# Replacements in a minibinder against a MarR-type protein

A phenylalanine on a helix of the target offered an aromatic surface amid polar and basic side chains. The target was an HTH marR-type domain-containing protein from Lactobacillales, and the binder was a helical miniprotein of 67 residues.

Target sequence: MFKIIRTIGGITRKIQSDSNHQFKSLGLSNNLFIYVIRVTENPGMFLAELADAIQIDRTTSFRTVQKLEKAGYVTLENDPDNQKIRRIFPTKKAADIYPLLHDYEKSQSDQLLVDLTSDEINELTRLIGKLRY

Starting binder: MTVSEEFRKAYFEIRSYYENLAKENGGMSKEISNDLDSDLLDLLYEFEEKFDDEDDLYALFQELDNQ

Co-folded model of the target and the binder:
Amino acid sequence: MFKIIRTIGGITRKIQSDSNHQFKSLGLSNNLFIYVIRVTENPGMFLAELADAIQIDRTTSFRTVQKLEKAGYVTLENDPDNQKIRRIFPTKKAADIYPLLHDYEKSQSDQLLVDLTSDEINELTRLIGKLRY
Amino acid sequence: MTVSEEFRKAYFEIRSYYENLAKENGGMSKEISNDLDSDLLDLLYEFEEKFDDEDDLYALFQELDNQ
Repeated sequence: MFKIIRTIGGITRKIQSDSNHQFKSLGLSNNLFIYVIRVTENPGMFLAELADAIQIDRTTSFRTVQKLEKAGYVTLENDPDNQKIRRIFPTKKAADIYPLLHDYEKSQSDQLLVDLTSDEINELTRLIGKLRY
Repeated sequence: MTVSEEFRKAYFEIRSYYENLAKENGGMSKEISNDLDSDLLDLLYEFEEKFDDEDDLYALFQELDNQ
């Protein structure tokens, strides 16, 4: 009974390959575009909140944030209640490209689900919610 | 001392400090964890200028962070 996990893996690899090509010129290949989306949609996250939102390890999250800061997509600002703690904010550069990134993610989702009815999408969403990972 | 040895030493100084704070607090709090993350990020920024290849720095950090 391995068809489900193998299909998920294939879908993941296809989307990663497509997005790598799409966003290479912006420096957002290797899933970096996902970070820009999440930071733009939820400004002011702590480092740990961003890592949890994307479900990645701490080292990868730190490296990605540093890459995005150097590329001008995010800034780290001190929390006003604890000046040692940093929060992550999108820059104007991130806000300017966000519509492109959002439309891409929507297009990939629409294409993935194209052959499903609304009822099938609802049932799939319910079943995915039961998976443990 | 090599750059890698300097990083390793500084990493464990930071980690030991926050492990002691967590012990005194009765466990790791969200505030202590966020302070630790901030210090580790600052350390990584400092050592990016000292390593010839950032890939080596982040590989070392991942190795230490898994201990």

That phenylalanine, Phe62, faced the binder's second and third helices. All structures and outcomes here were computed predictions of binding, not measurements. Each design was compared with its parent, the best design up to that point.

## 1. Asp55Gln

Binder Asp55, on helix 3, formed a salt bridge with target Arg63. Its replacement by glutamine was predicted to be deleterious. The binder could not be placed reliably, perhaps because a neutral amide attracts arginine less than a carboxylate does.

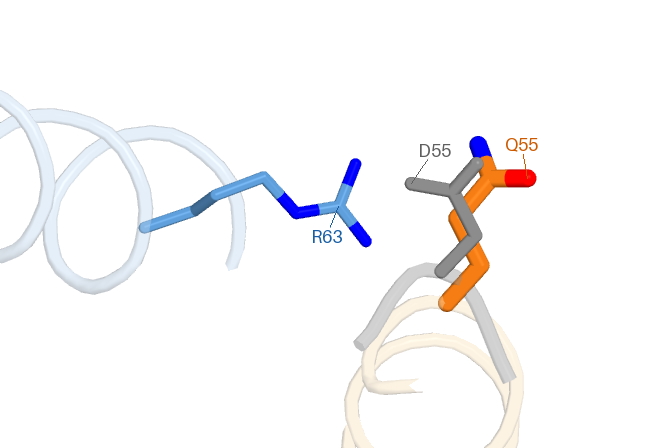
Asp55Gln beside target Arg63, with the old side chain gray, the new one orange and the target blue. The close-ups each come from a single predicted structure, whose polar contacts are dashed; the discussion ignores those that don't recur across predictions.

## 2. Asp37Leu, Ser38Arg and Leu41Phe

On helix 2, Asp37 paired with target Arg58 and touched Phe62, Ser38 hydrogen-bonded to the Lys84 backbone, and Leu41 rested against Leu47, Phe62 and Gln66. This design was expected to be a far weaker binder. No dependable complex emerged. Losing a salt bridge and adding arginine near a basic loop may both have contributed.

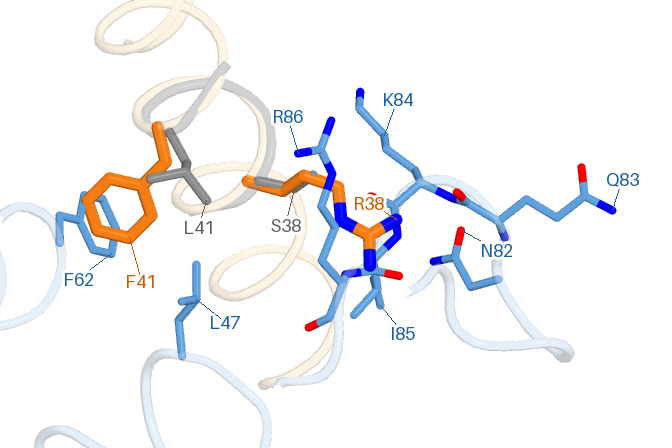
Leu41Phe and Ser38Arg laid onto the parent's pose, near target Leu47, Phe62, Lys84 and Arg86.

## 3. Leu41Asn, Tyr45Arg and Asp55Tyr

Binder Leu41 covered target Leu47 and Phe62, Tyr45 touched Gln66 and hydrogen-bonded to Glu69, and Asp55 paired with Arg63. Replacing all three was expected to hurt badly. The binding mode was uncertain, plausibly because hydrophobic packing and a charge pair were removed together.

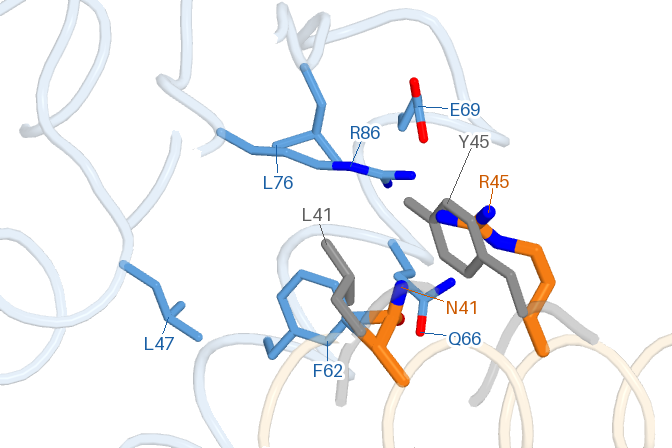
Leu41Asn and Tyr45Arg with target Leu47, Phe62, Gln66 and Glu69.

## 4. Tyr45Lys

Binder Tyr45 lay against target Gln66 and shared a hydrogen bond with Glu69. Lysine was predicted to be beneficial, and this design became the parent. Lys45 kept the Gln66 contact and formed a salt bridge with Glu69, probably a better match for that acid. Binder Ser38 also gained a hydrogen bond to the target's Arg86 backbone.

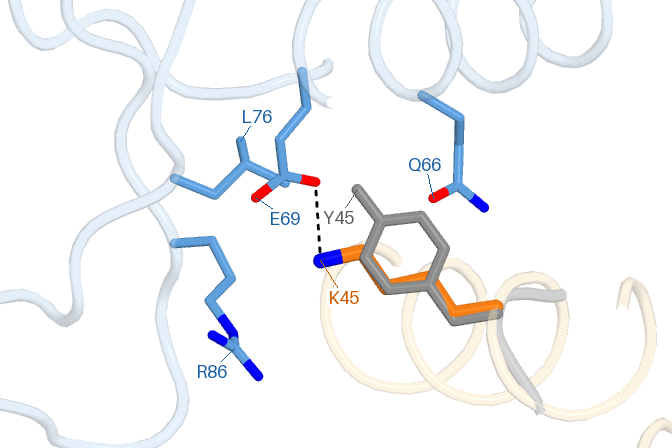
Tyr45Lys with target Gln66 and Glu69.

## 5. Glu48Gly

Glu48, on helix 2, hydrogen-bonded to target Gln66 and paired with Lys70. With glycine there, a much weaker binder was expected. No trustworthy pose was found. Besides leaving no side chain to meet the target, glycine may have destabilized the helix.

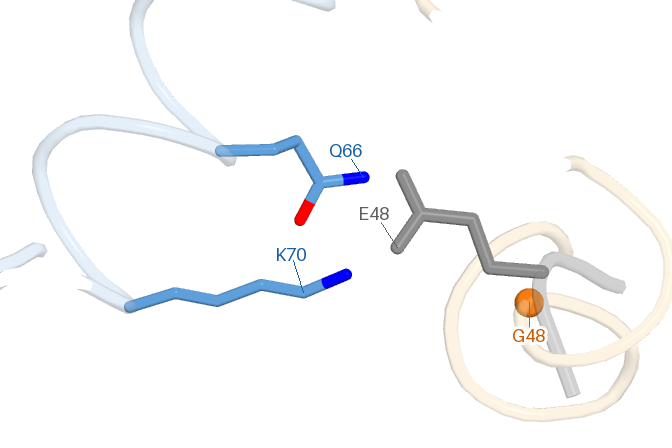
Glu48Gly laid onto the parent's pose, beside target Gln66 and Lys70.

## 6. Gln62Lys

The binder's Gln62, on helix 3, leaned on target Thr59. The replacement was predicted to be neutral and was not kept. Lysine made the same contact, suggesting that either long side chain could serve.

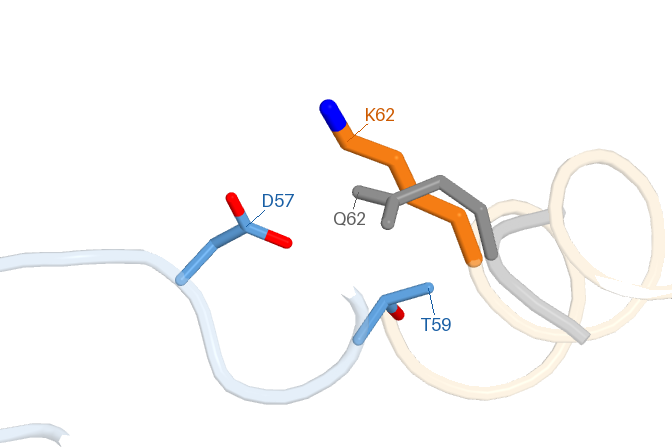
Gln62Lys near target Asp57 and Thr59.

## 7. Leu40Val

Leu40, on helix 2, only grazed target Arg58 and Phe62. Valine was expected to make little difference, so the parent stayed. Val40 settled against Phe62, while binder Tyr18 and Asp39 lost their links to target Lys84. Gains and losses may have cancelled.

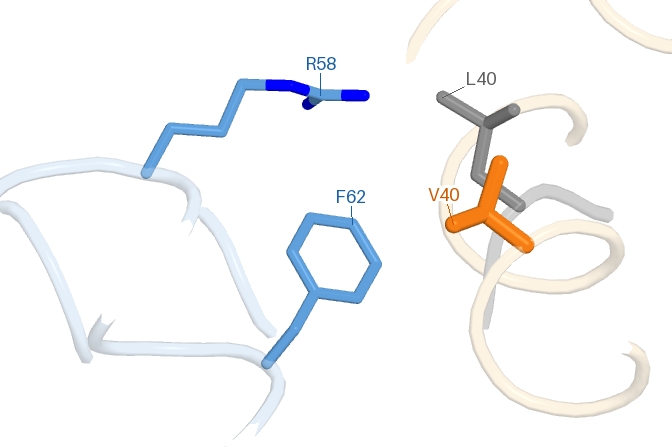
Leu40Val with target Arg58 and Phe62.

## 8. Leu41Tyr

In the parent, Leu41 sat among target Leu47, Phe62, Gln66 and Leu76. Tyrosine was expected to give a stronger binder and was carried forward. It retained those neighbors, reached Val65 and hydrogen-bonded to Gln66 and Glu69, although binder Lys45 lost contact with Gln66. The ring probably filled this largely hydrophobic patch more completely.

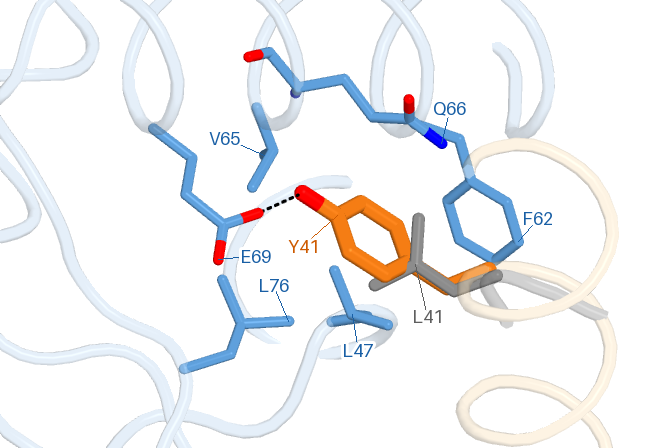
Leu41Tyr among target Leu47, Phe62, Val65, Gln66, Glu69 and Leu76.

## 9. Tyr41Val

Binder Tyr41 spanned that patch and reached target Glu69. Shortening it to valine was predicted to be strongly deleterious. Val41 still met Leu47 and Phe62 but lost Val65, Leu76 and Glu69, which supported the idea that the site needed a large side chain.

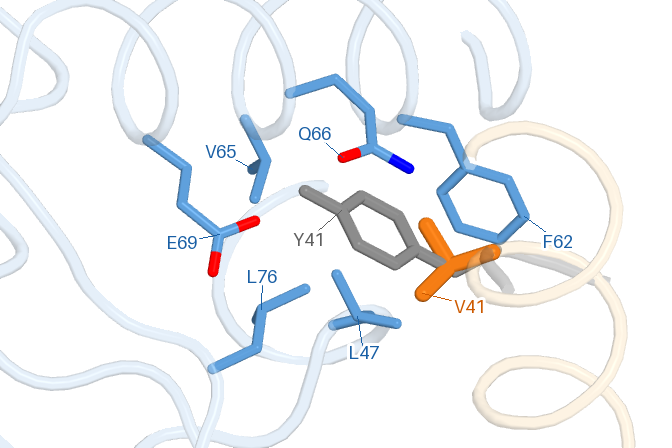
Tyr41Val with target Leu47, Phe62, Val65, Glu69 and Leu76.

## 10. Leu44Phe, Tyr58His and Phe61Arg

Binder Leu44 and Phe61 both touched target Phe62, and Phe61 also met Thr59. Binder Tyr58 lay along Thr59 and Arg63 and hydrogen-bonded to Gln66. Together, the replacements were expected to hurt severely, and they left the binder without a credible placement. Arginine may have been a poor partner for Phe62 on an already basic helix, but its effect was not isolated.

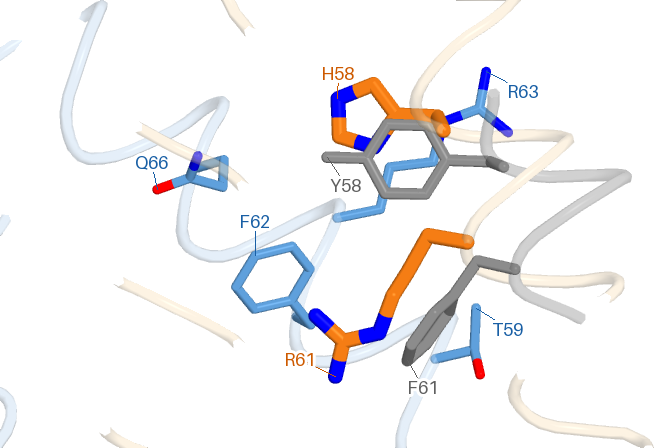
Tyr58His and Phe61Arg with target Thr59, Phe62, Arg63 and Gln66.

## 11. Ser38Trp, Asp39Glu and Glu48Trp

Binder Ser38 hydrogen-bonded to the target's Arg86 backbone, while Asp39 and Glu48 paired with Lys84 and Lys70, respectively. The combination was predicted to be neutral and was set aside. Trp38 kept the backbone bond and reached Leu47, Leu76 and Ile88, and Trp48 lay against Gln66. The added packing may have offset the loss of both salt bridges.

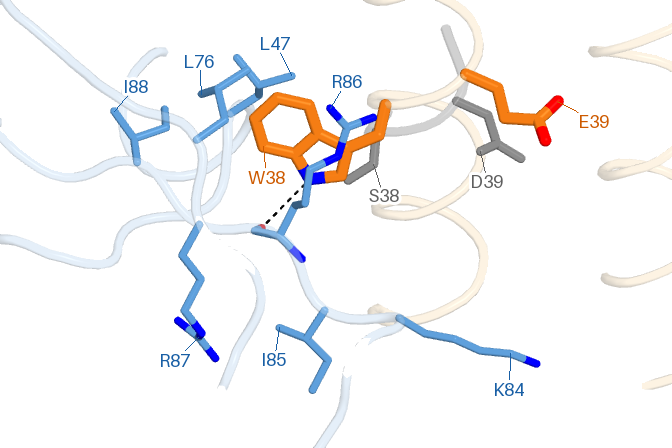
Ser38Trp and Asp39Glu near target Leu47, Leu76, Lys84, Arg86 and Ile88.

## 12. Asp35Met, Tyr41Phe and Gln62Glu

Binder Asp35 touched target Lys84, Tyr41 occupied the hydrophobic patch and bonded to Glu69, and Gln62 hydrogen-bonded to Thr59. This design was expected to be a far stronger binder and became the parent.

Met35 spread across Asn82, Lys84 and Ile85 in a target loop, and binder Glu31 gained a hydrogen bond to Asn82. Phe41 preserved the ring's packing without the Glu69 bond. Glu62 stayed on Thr59, though close to the like charge of target Asp57. Better coverage of the loop was a plausible cause, but no replacement could be credited alone.

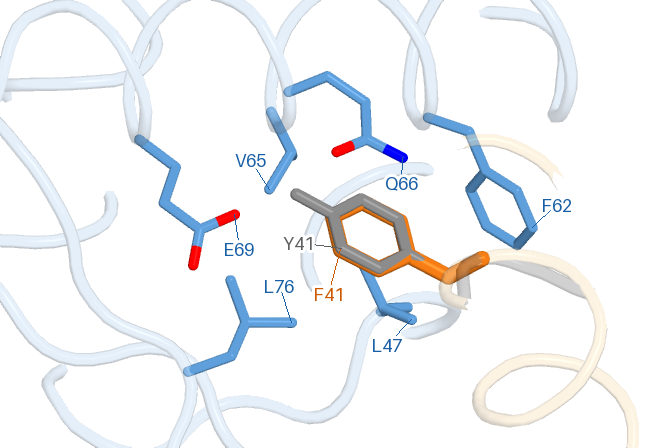
Tyr41Phe among target Leu47, Phe62, Val65, Gln66, Glu69 and Leu76.

## 13. Asn34Glu, Met35Asp and Phe41Asp

Asn34, on helix 2, touched target Phe46 and Ile85, while Met35 covered the loop and Phe41 filled the patch. Acids at all three positions were predicted to be highly deleterious. No convincing arrangement was found, probably because burying carboxylates against nonpolar surfaces is costly.

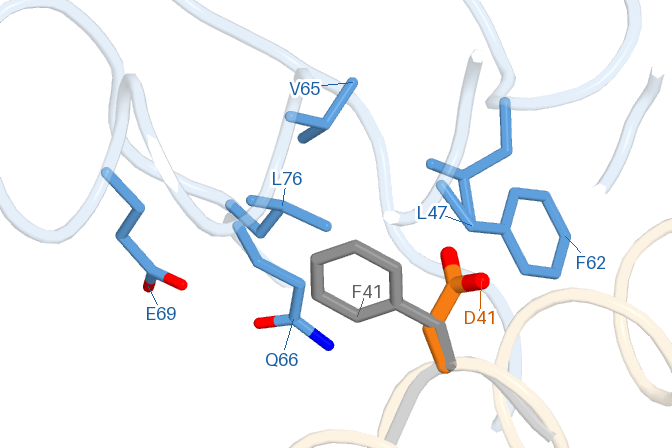
Phe41Asp laid onto the parent's pose, with target Leu47, Phe62, Val65 and Leu76.

## 14. Asn34His

Binder Asn34 rested on target Phe46 and Ile85. Histidine was expected neither to help nor to hurt, and was not retained. It met the same residues, its ring apparently adding little.

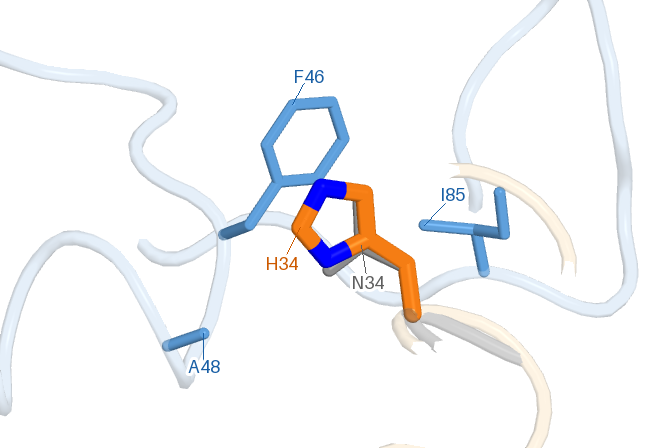
Asn34His near target Phe46, Ala48 and Ile85.

## 15. Asn34Glu, Met35Glu and Phe41Asp

Binder Asn34 and Met35 shared target Ile85, and Phe41 lay in the patch around Leu47 and Phe62. A far weaker binder was expected from these replacements. Neither glutamate held a lasting contact, and Asp41 left the patch to pair with target Arg63. That salt bridge apparently could not make up for the lost packing.

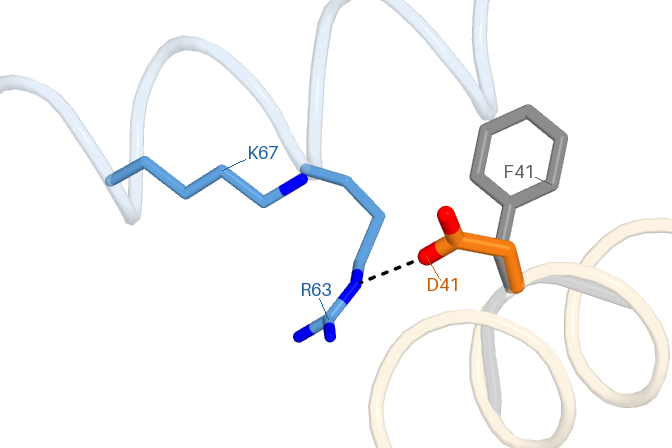
Phe41Asp near target Arg63 and Lys67, with the parent laid onto the new pose.

## 16. Tyr58Trp

Binder Tyr58 lay along target Thr59 and Arg63. Tryptophan was predicted to be neutral, leaving the parent in place. It exchanged Thr59 for Phe62 while binder Leu44 lost its Phe62 contact, so the larger ring seemed only to redistribute the packing.

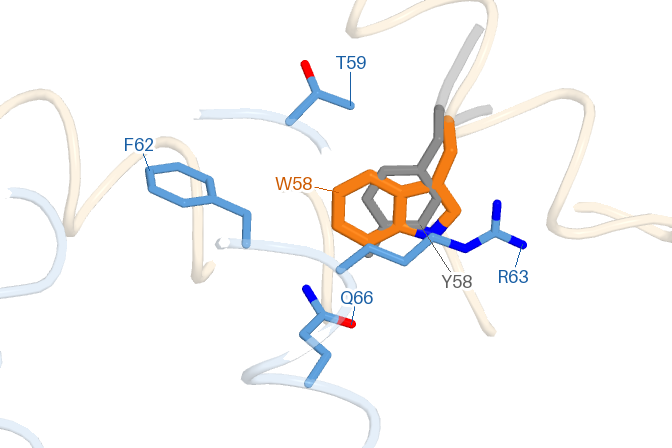
Tyr58Trp with target Thr59, Phe62, Arg63 and Gln66.

## 17. Asn34Gln

The parent's Asn34 still touched target Phe46 and Ile85. Lengthening it to glutamine was expected to leave binding about the same, and the change was not adopted. Its partners were unchanged, suggesting some latitude in size here.

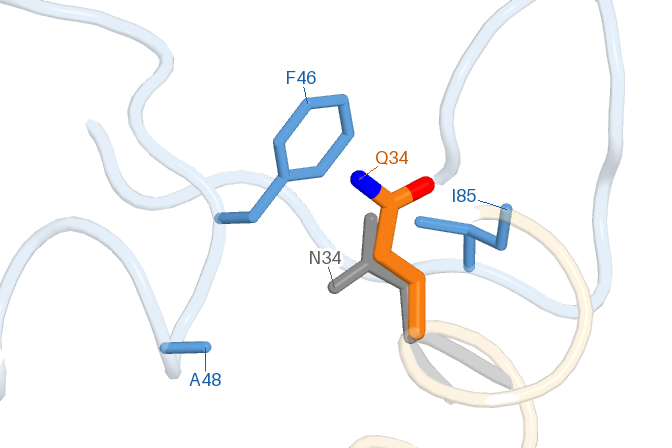
Asn34Gln near target Phe46, Ala48 and Ile85.

## What the predictions favored

Design 12 was the best overall and was expected to be a far stronger binder than the start. It carried Asp35Met, Leu41Phe, Tyr45Lys and Gln62Glu.

Final binder: MTVSEEFRKAYFEIRSYYENLAKENGGMSKEISNMLDSDLFDLLKEFEEKFDDEDDLYALFEELDNQ

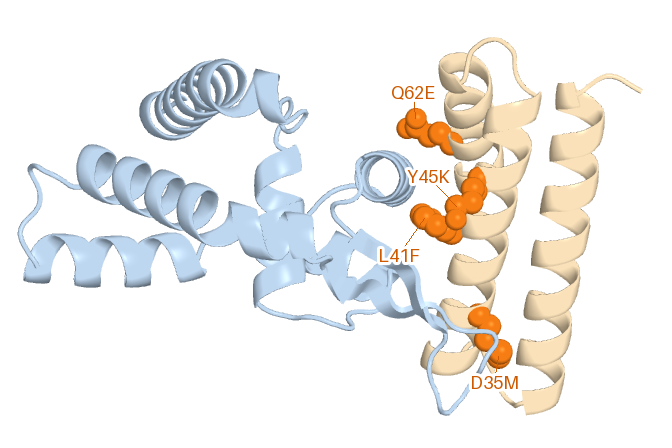
The final complex, with the target pale blue, the binder pale orange and side chains that differ from the start as orange spheres.

The predictions favored an aromatic ring at binder position 41, against target Leu47, Phe62, Val65 and Leu76, and lysine at 45, opposite Glu69. Binder Leu44 and Phe61 added nonpolar cover for Phe62. Methionine at 35 appeared to suit the loop around Ile85, though it was introduced only in combination.

Around this core, binder acids met target bases: Asp37 and Asp65 with Arg58, Asp42 with Arg86, Glu48 with Lys70, and Glu54 and Asp55 with Arg63. There was room for histidine or glutamine at 34, valine at 40, tryptophan at 58 and lysine at 62.

The predictions argued against a small residue at 41, glycine at 48 and removing the charge at 55. Combined replacements also cautioned against asparagine or aspartate at 41, acids at 34 and 35, and arginine at 38 or 61, facing this already basic surface.